Tuning a minibinder against a colicin D immunity protein domain

A loop tyrosine, set beside a proline and next to a strongly acidic stretch, marks the binding site on this target, a colicin D immunity protein domain-containing protein from Actinomycetes. The binder is a 67-residue miniprotein that faces the site with its second and third helices.

Target sequence: MYDQRLLAAAQRILDGDDSANAVSALEGVLLDDYPDDERFDDLLEAVTLYAPGMRSPYIGRAEIRDAVRQALNAVDPDQ

Starting binder: SVLREIYEEYVAEIRRNPKRASRIYIAFLRELKLALEALIAAGFAEEGIEEFEELKSRGKEVLDRAR

Folding the sequences together gives this model.
Amino acid sequence: MYDQRLLAAAQRILDGDDSANAVSALEGVLLDDYPDDERFDDLLEAVTLYAPGMRSPYIGRAEIRDAVRQALNAVDPDQ
Amino acid sequence: SVLREIYEEYVAEIRRNPKRASRIYIAFLRELKLALEALIAAGFAEEGIEEFEELKSRGKEVLDRAR
């Protein structure tokens, strides 16, 4: 099903906290609880490239929220 | 180039251990990003970004094939 720690870290970002601490917490959950889980490759890539205010090839706040949203859809119990 | 060397090591590593493909790919992206940051600081932003985008795209194709 889904992990409460993953949901809490992801929802924090969707609620508007896209600080470095919030994104790092999400990364930590993914690396600790879901190592080598291909469902999260795109989200981990987004976390790696996240640098709001920077130019290409970095990503900003809208992109990190979209990546979180897409990853949560991938783990939705009803798919 | 440094970016290409990072890419070639990634290709070799993912071939040796495809079961860890996701973590190998993310480590590759981190190394590529650090090298790009160094190129940007040295004044080679345009060239660095172009090569970074090319090698990231090729690296993603390698990841997809490893599965």

All structures and binding outcomes here are computational estimates, and none has been measured. Each step makes one or more mutations in the current lead, the best binder so far, and compares the variant with it.

Step 1. S22->N/E37->I/F52->I alters both helices of the starting design. In helix 2, S22 rests against target D36 and hydrogen-bonds to D41, while E37 grazes target Y58. In helix 3, F52 lies against target P57. The variant is predicted to bind far more weakly and is dropped. It has no reliable bound model, so the loss cannot be traced to one mutation.

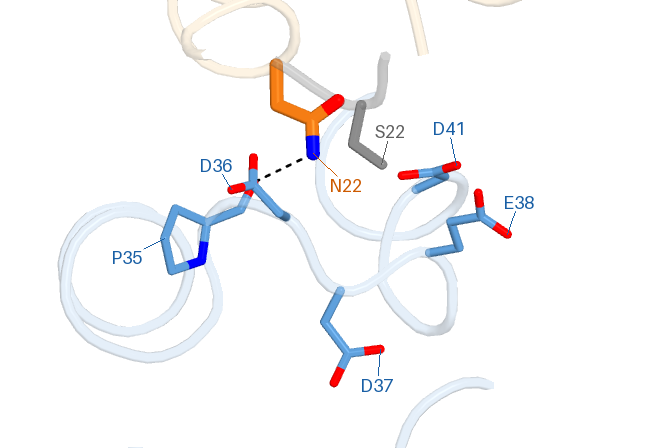
S22->N near target P35, D36, D37, E38 and D41, with the old side chain gray, the new one orange and target residues blue. Only one of the repeated predictions is pictured each time, with dashes for its possible hydrogen bonds; a bond that most other predictions lack is treated as absent in the text.

Step 2. E53->L replaces a helix 3 glutamate that hydrogen-bonds to target S56. Predicted binding is essentially unchanged, and the current lead stays. The leucine leans on target P57 instead, so a nonpolar contact may roughly repay the lost polar one.

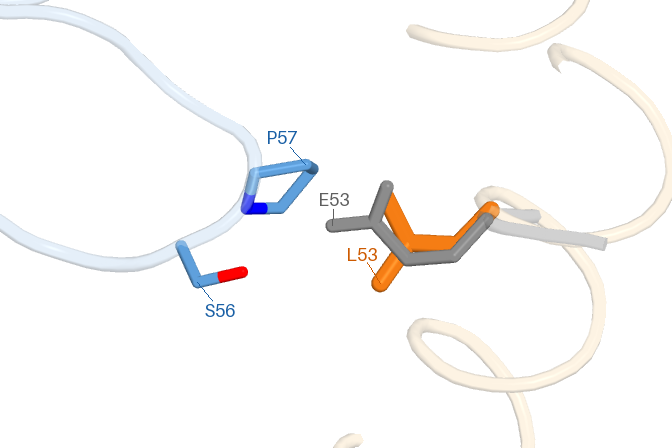
E53->L beside target S56 and P57.

Step 3. F52->L removes the helix 3 ring that lies against target P57. This ranks worse and is not kept. Leucine still reaches P57, and binder L29 and L36 gain contacts with target T48 and Y58, but binder R23 loses its backbone hydrogen bond to target D36. The smaller side chain may let the binder settle in a less favorable position.

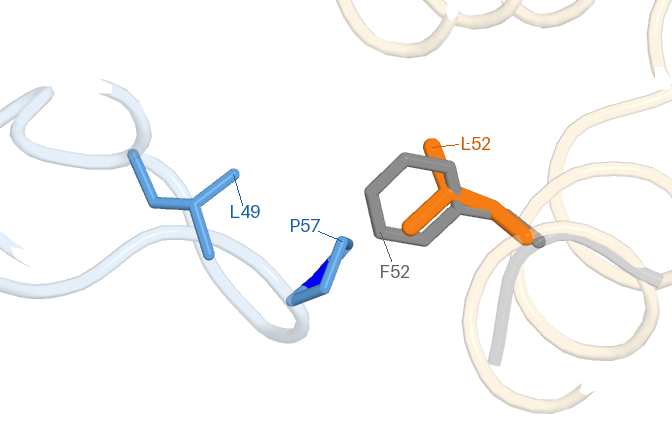
F52->L with target L49 and P57.

Step 4. K33->F changes a helix 2 lysine that hydrogen-bonds to the backbone of target T48 and rests against Y58. The mutation is computed to be strongly unfavorable and is discarded. No dependable complex emerges. A plausible reason is that a rigid phenyl ring cannot donate the hydrogen bond that the target backbone accepts here.

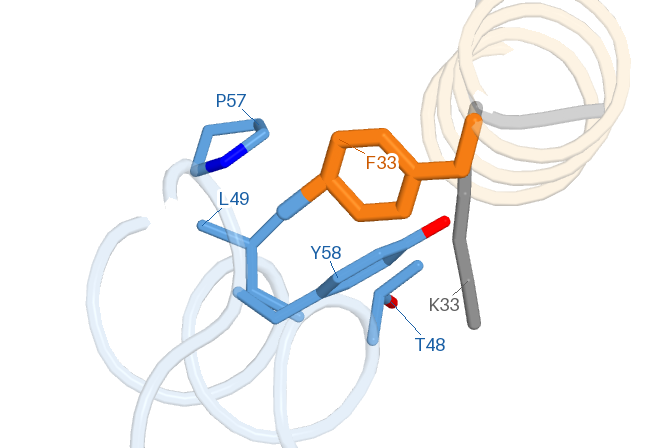
K33->F among target T48, L49, P57 and Y58.

Step 5. K19->S/L29->H/K56->D spans a loop and both helices. Loop residue K19 only brushes target D36, L29 in helix 2 touches target E45, and K56 in helix 3 forms a salt bridge with E45 while contacting target L49. The combination ranks far worse and is set aside. Its placement on the target is uncertain. An aspartate facing E45 would probably be repelled, though the other mutations may contribute.

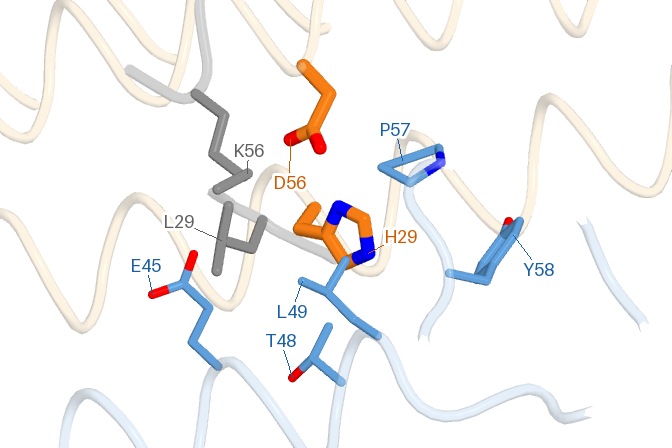
L29->H/K56->D near target E45, T48, L49, P57 and Y58.

Step 6. E37->D shortens the helix 2 glutamate that grazes target Y58. The variant is predicted to bind more tightly and becomes the current lead. D37 both hydrogen-bonds to Y58 and sits against it. Binder R20 gains a salt bridge to target D36, and binder K33 and L36 gain contacts with target L49 and Y58. In exchange, binder K33 and E53 lose their hydrogen bonds, and R23 loses some packing. Since the charge is unchanged, the shorter reach probably suits the tyrosine better.

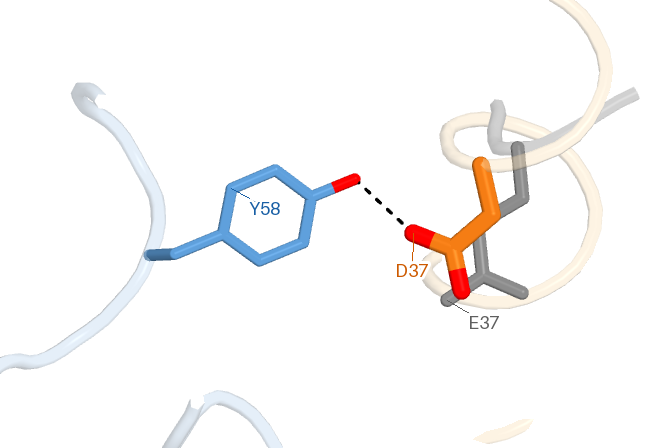
E37->D beside target Y58.

Step 7. R23->Y/L29->M/F52->Y replaces a helix 2 arginine paired with target D36, the leucine touching target E45, and the phenylalanine now contacting target L49 and P57. Together they are predicted to diminish binding sharply, and none is carried forward. Without a trustworthy bound structure, the lost salt bridge and a hydroxyl added at a nonpolar patch are only candidate causes.

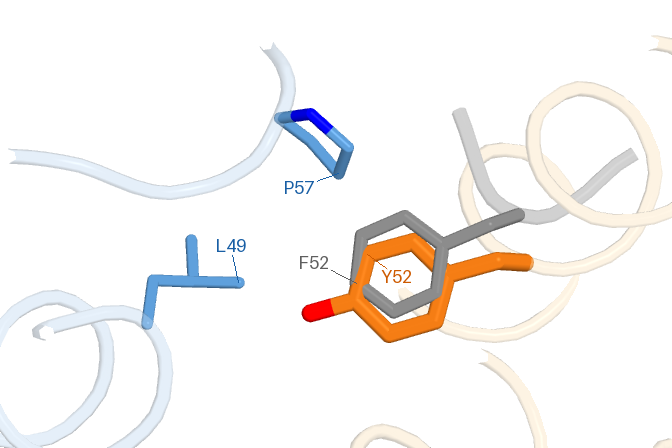
F52->Y with target L49 and P57.

Step 8. K33->R swaps the lysine, now lying against target L49 and Y58, for another basic residue. It ranks better, giving a new current lead. Arginine keeps those contacts and hydrogen-bonds to the backbone of target T48 and Y50, while binder R23 regains its packing against target D36. The broad guanidinium group can span neighboring carbonyls, which may explain why it outperforms lysine where phenylalanine, with no side-chain donor, fares poorly.

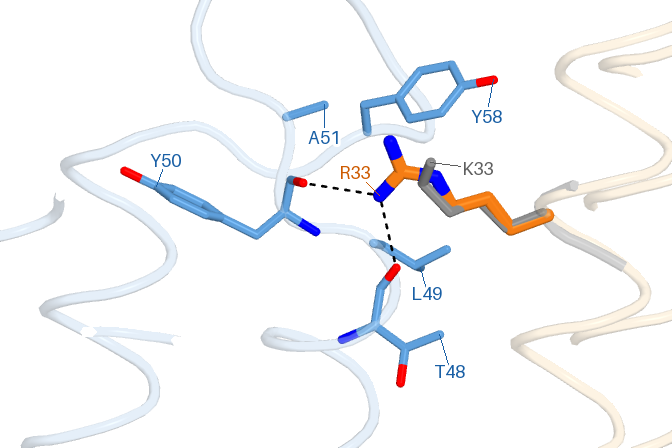
K33->R among target T48, L49, Y50, A51 and Y58.

Step 9. In E31->Q/G48->A/K56->Y, binder E31 in helix 2 and G48 in helix 3 have no lasting target contact, whereas K56 pairs with target E45 and lies along it and L49. The set is computed to be unfavorable, so the current lead stands. Y56 keeps the packing and hydrogen-bonds to E45, and binder Y25 also settles against E45. A neutral hydroxyl may be a poor substitute for a positive charge, although that mutation is not tested alone.

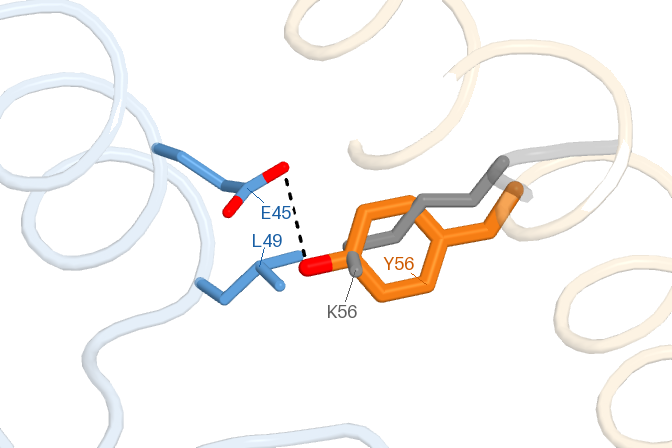
K56->Y facing target E45 and L49.

Step 10. D37->Q puts a longer, neutral side chain in place of the aspartate that touches and hydrogen-bonds to target Y58. Predicted binding is much weaker, and D37 stays. Glutamine hardly meets Y58, and binder L36 and I40 lose their hold on that ring, although binder Y25 gains packing on target E45. Glutamate, of similar length, also only grazes Y58, which suggests that a short side chain matters here, perhaps along with the charge.

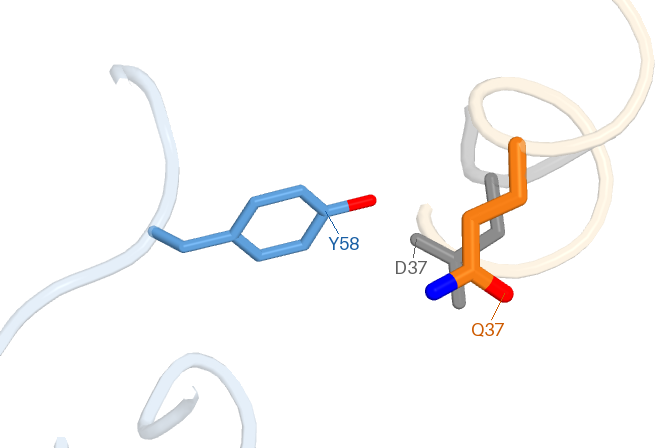
D37->Q beside target Y58.

Step 11. R30->K/L34->A/D64->N changes a helix 2 arginine that forms a salt bridge with target E27, plus L34 in helix 2 and D64 in helix 3, neither in steady contact with the target. The trio is predicted to boost binding and becomes the current lead. K30 preserves the salt bridge and adds contact with target T48, while A34 and N64 stay out of the interface. The new contact may help, as may removing a negative charge from a binder facing an acidic target, but the effects cannot be separated.

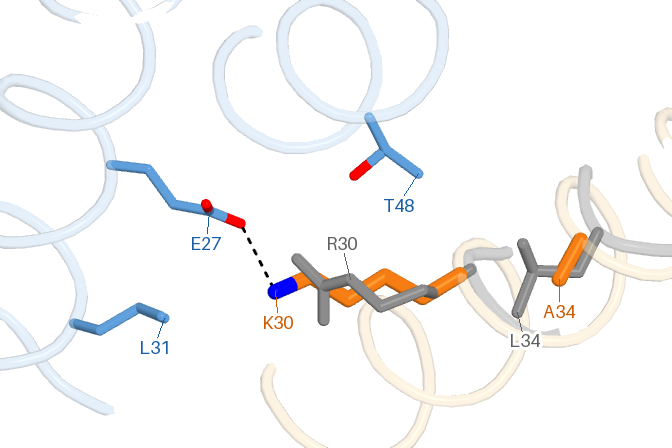
R30->K/L34->A with target E27, L31 and T48.

Step 12. L36->F/E53->D/K56->L alters a helix 2 leucine resting on target P57 and Y58, the glutamate bonded to target S56, and the lysine that meets target E45 and L49. This variant ranks far worse and is dropped. It cannot be placed on the target with confidence. As in steps 5 and 9, the charge of K56 is lost, a suggestive pattern, though other mutations accompany it each time.

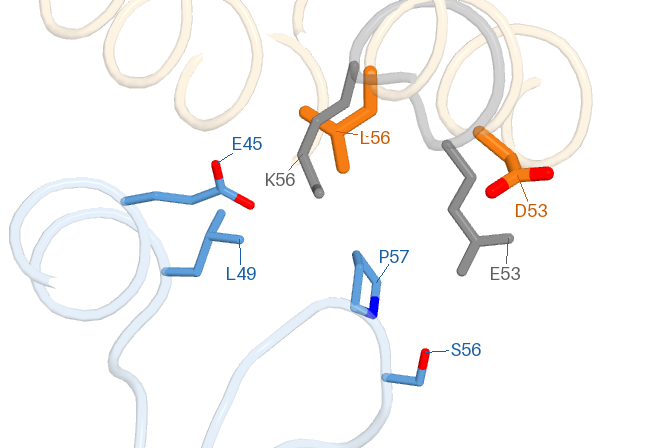
K56->L/E53->D laid onto the earlier design's pose, with target E45, L49, S56 and P57.

Step 13. R23->T exchanges the arginine paired with target D36 for a small polar residue. The computed effect is neutral, and the current lead keeps R23. Threonine hydrogen-bonds to D36 through both its backbone and its side chain, which apparently makes up for the salt bridge.

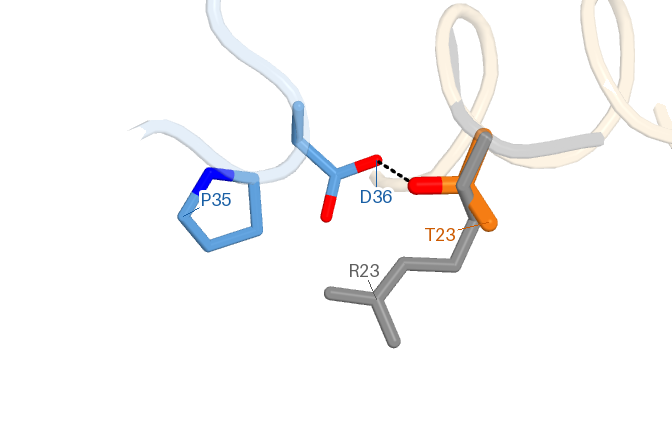
R23->T near target P35 and D36.

Step 14. R20->N/R23->K/A45->S replaces loop residue R20 and nearby R23, both salt-bridged to target D36, along with binder A45 in helix 3, which has no stable target contact. The variant is predicted to bind more weakly and is not adopted. N20 scarcely reaches D36, K23 offers it only a backbone hydrogen bond, and S45 remains uninvolved. Read with step 13, this suggests that D36 can spare one basic partner more easily than both.

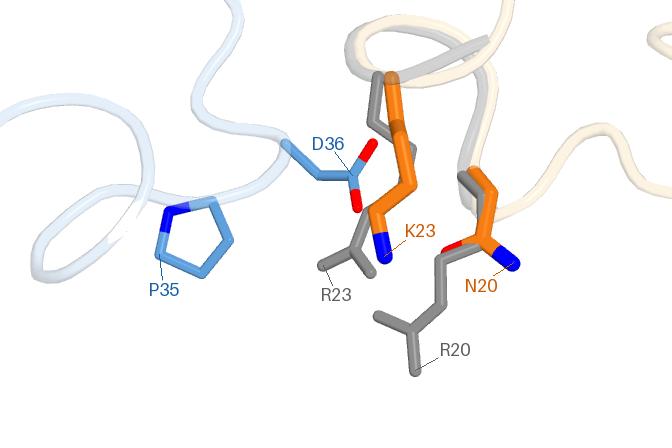
R23->K/R20->N near target P35 and D36.

Step 15. K30->E reverses the charge of the lysine that pairs with target E27 and touches T48. The mutation is computed to be unfavorable, so K30 remains. The new carboxylate sits close to E27, probably turning attraction into repulsion at a position where both arginine and lysine form a salt bridge.

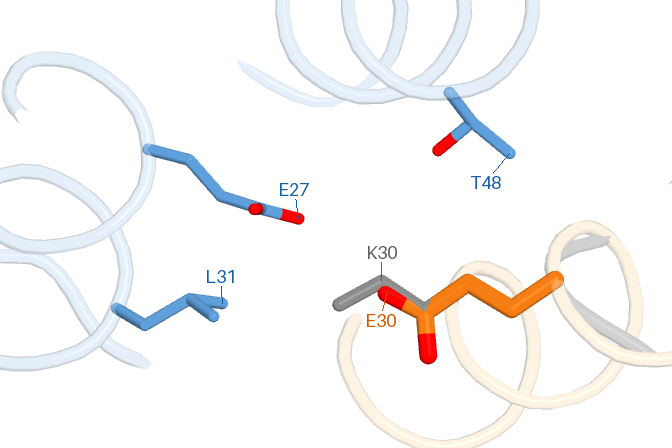
K30->E with target E27, L31 and T48.

Step 16. I26->F enlarges a helix 2 residue seated on target L44. It is predicted to diminish binding and is left out. The ring touches target D41, L44 and E45, and binder L29, R33 and K56 gain packing too. These added contacts do not explain the result, a reminder that more contact need not mean a better fit.

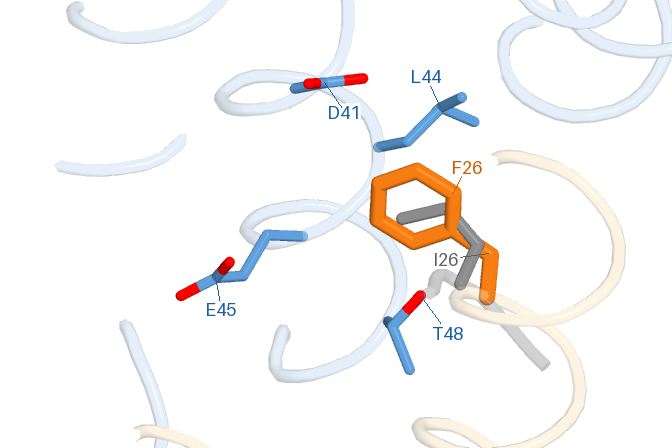
I26->F among target D41, L44, E45 and T48.

The best design overall comes from step 11 and carries R30->K/K33->R/L34->A/E37->D/D64->N. It ranks far better than the start, and its interface is predicted with confidence.

Final binder: SVLREIYEEYVAEIRRNPKRASRIYIAFLKELRAALDALIAAGFAEEGIEEFEELKSRGKEVLNRAR

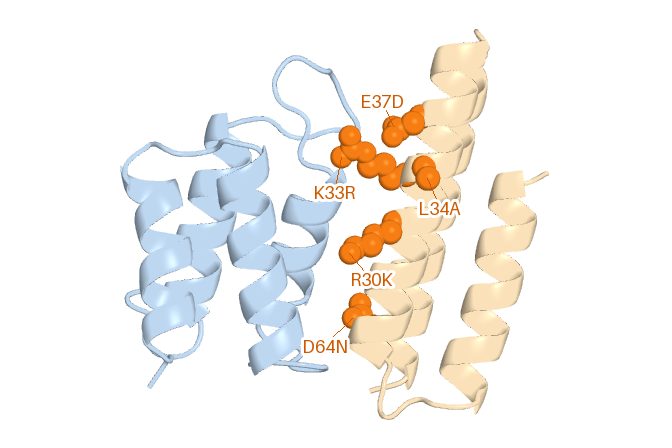
The final complex, with the target pale blue, the binder pale orange and side chains that differ from the start as orange spheres.

The predictions favor a binder that meets this target's acids with positive charge. Binder R20 and R23 pair with target D36, K30 with E27, K56 with E45, K60 with D42 and E45, and R67 with E38 and D41. Binder S22 and Y25 add hydrogen bonds to target D41 and E45, and threonine is tolerated at position 23.

Around target Y58, the best-supported choices are a short aspartate at binder position 37, which bonds to the tyrosine, and arginine at 33, which reaches the target backbone at T48 and Y50. Nonpolar binder residues L36, I40, I49 and F52 cover the target patch formed by L49, P57 and Y58. Phenylalanine is preferred to leucine at binder position 52, while 53 accepts glutamate or leucine.

In the binder, the predictions argue against phenylalanine at 26 or 33, glutamine at 37 and an acid at 30. More tentatively, since the evidence comes from combined mutations, they also discourage replacing K56, or R20 and R23 together.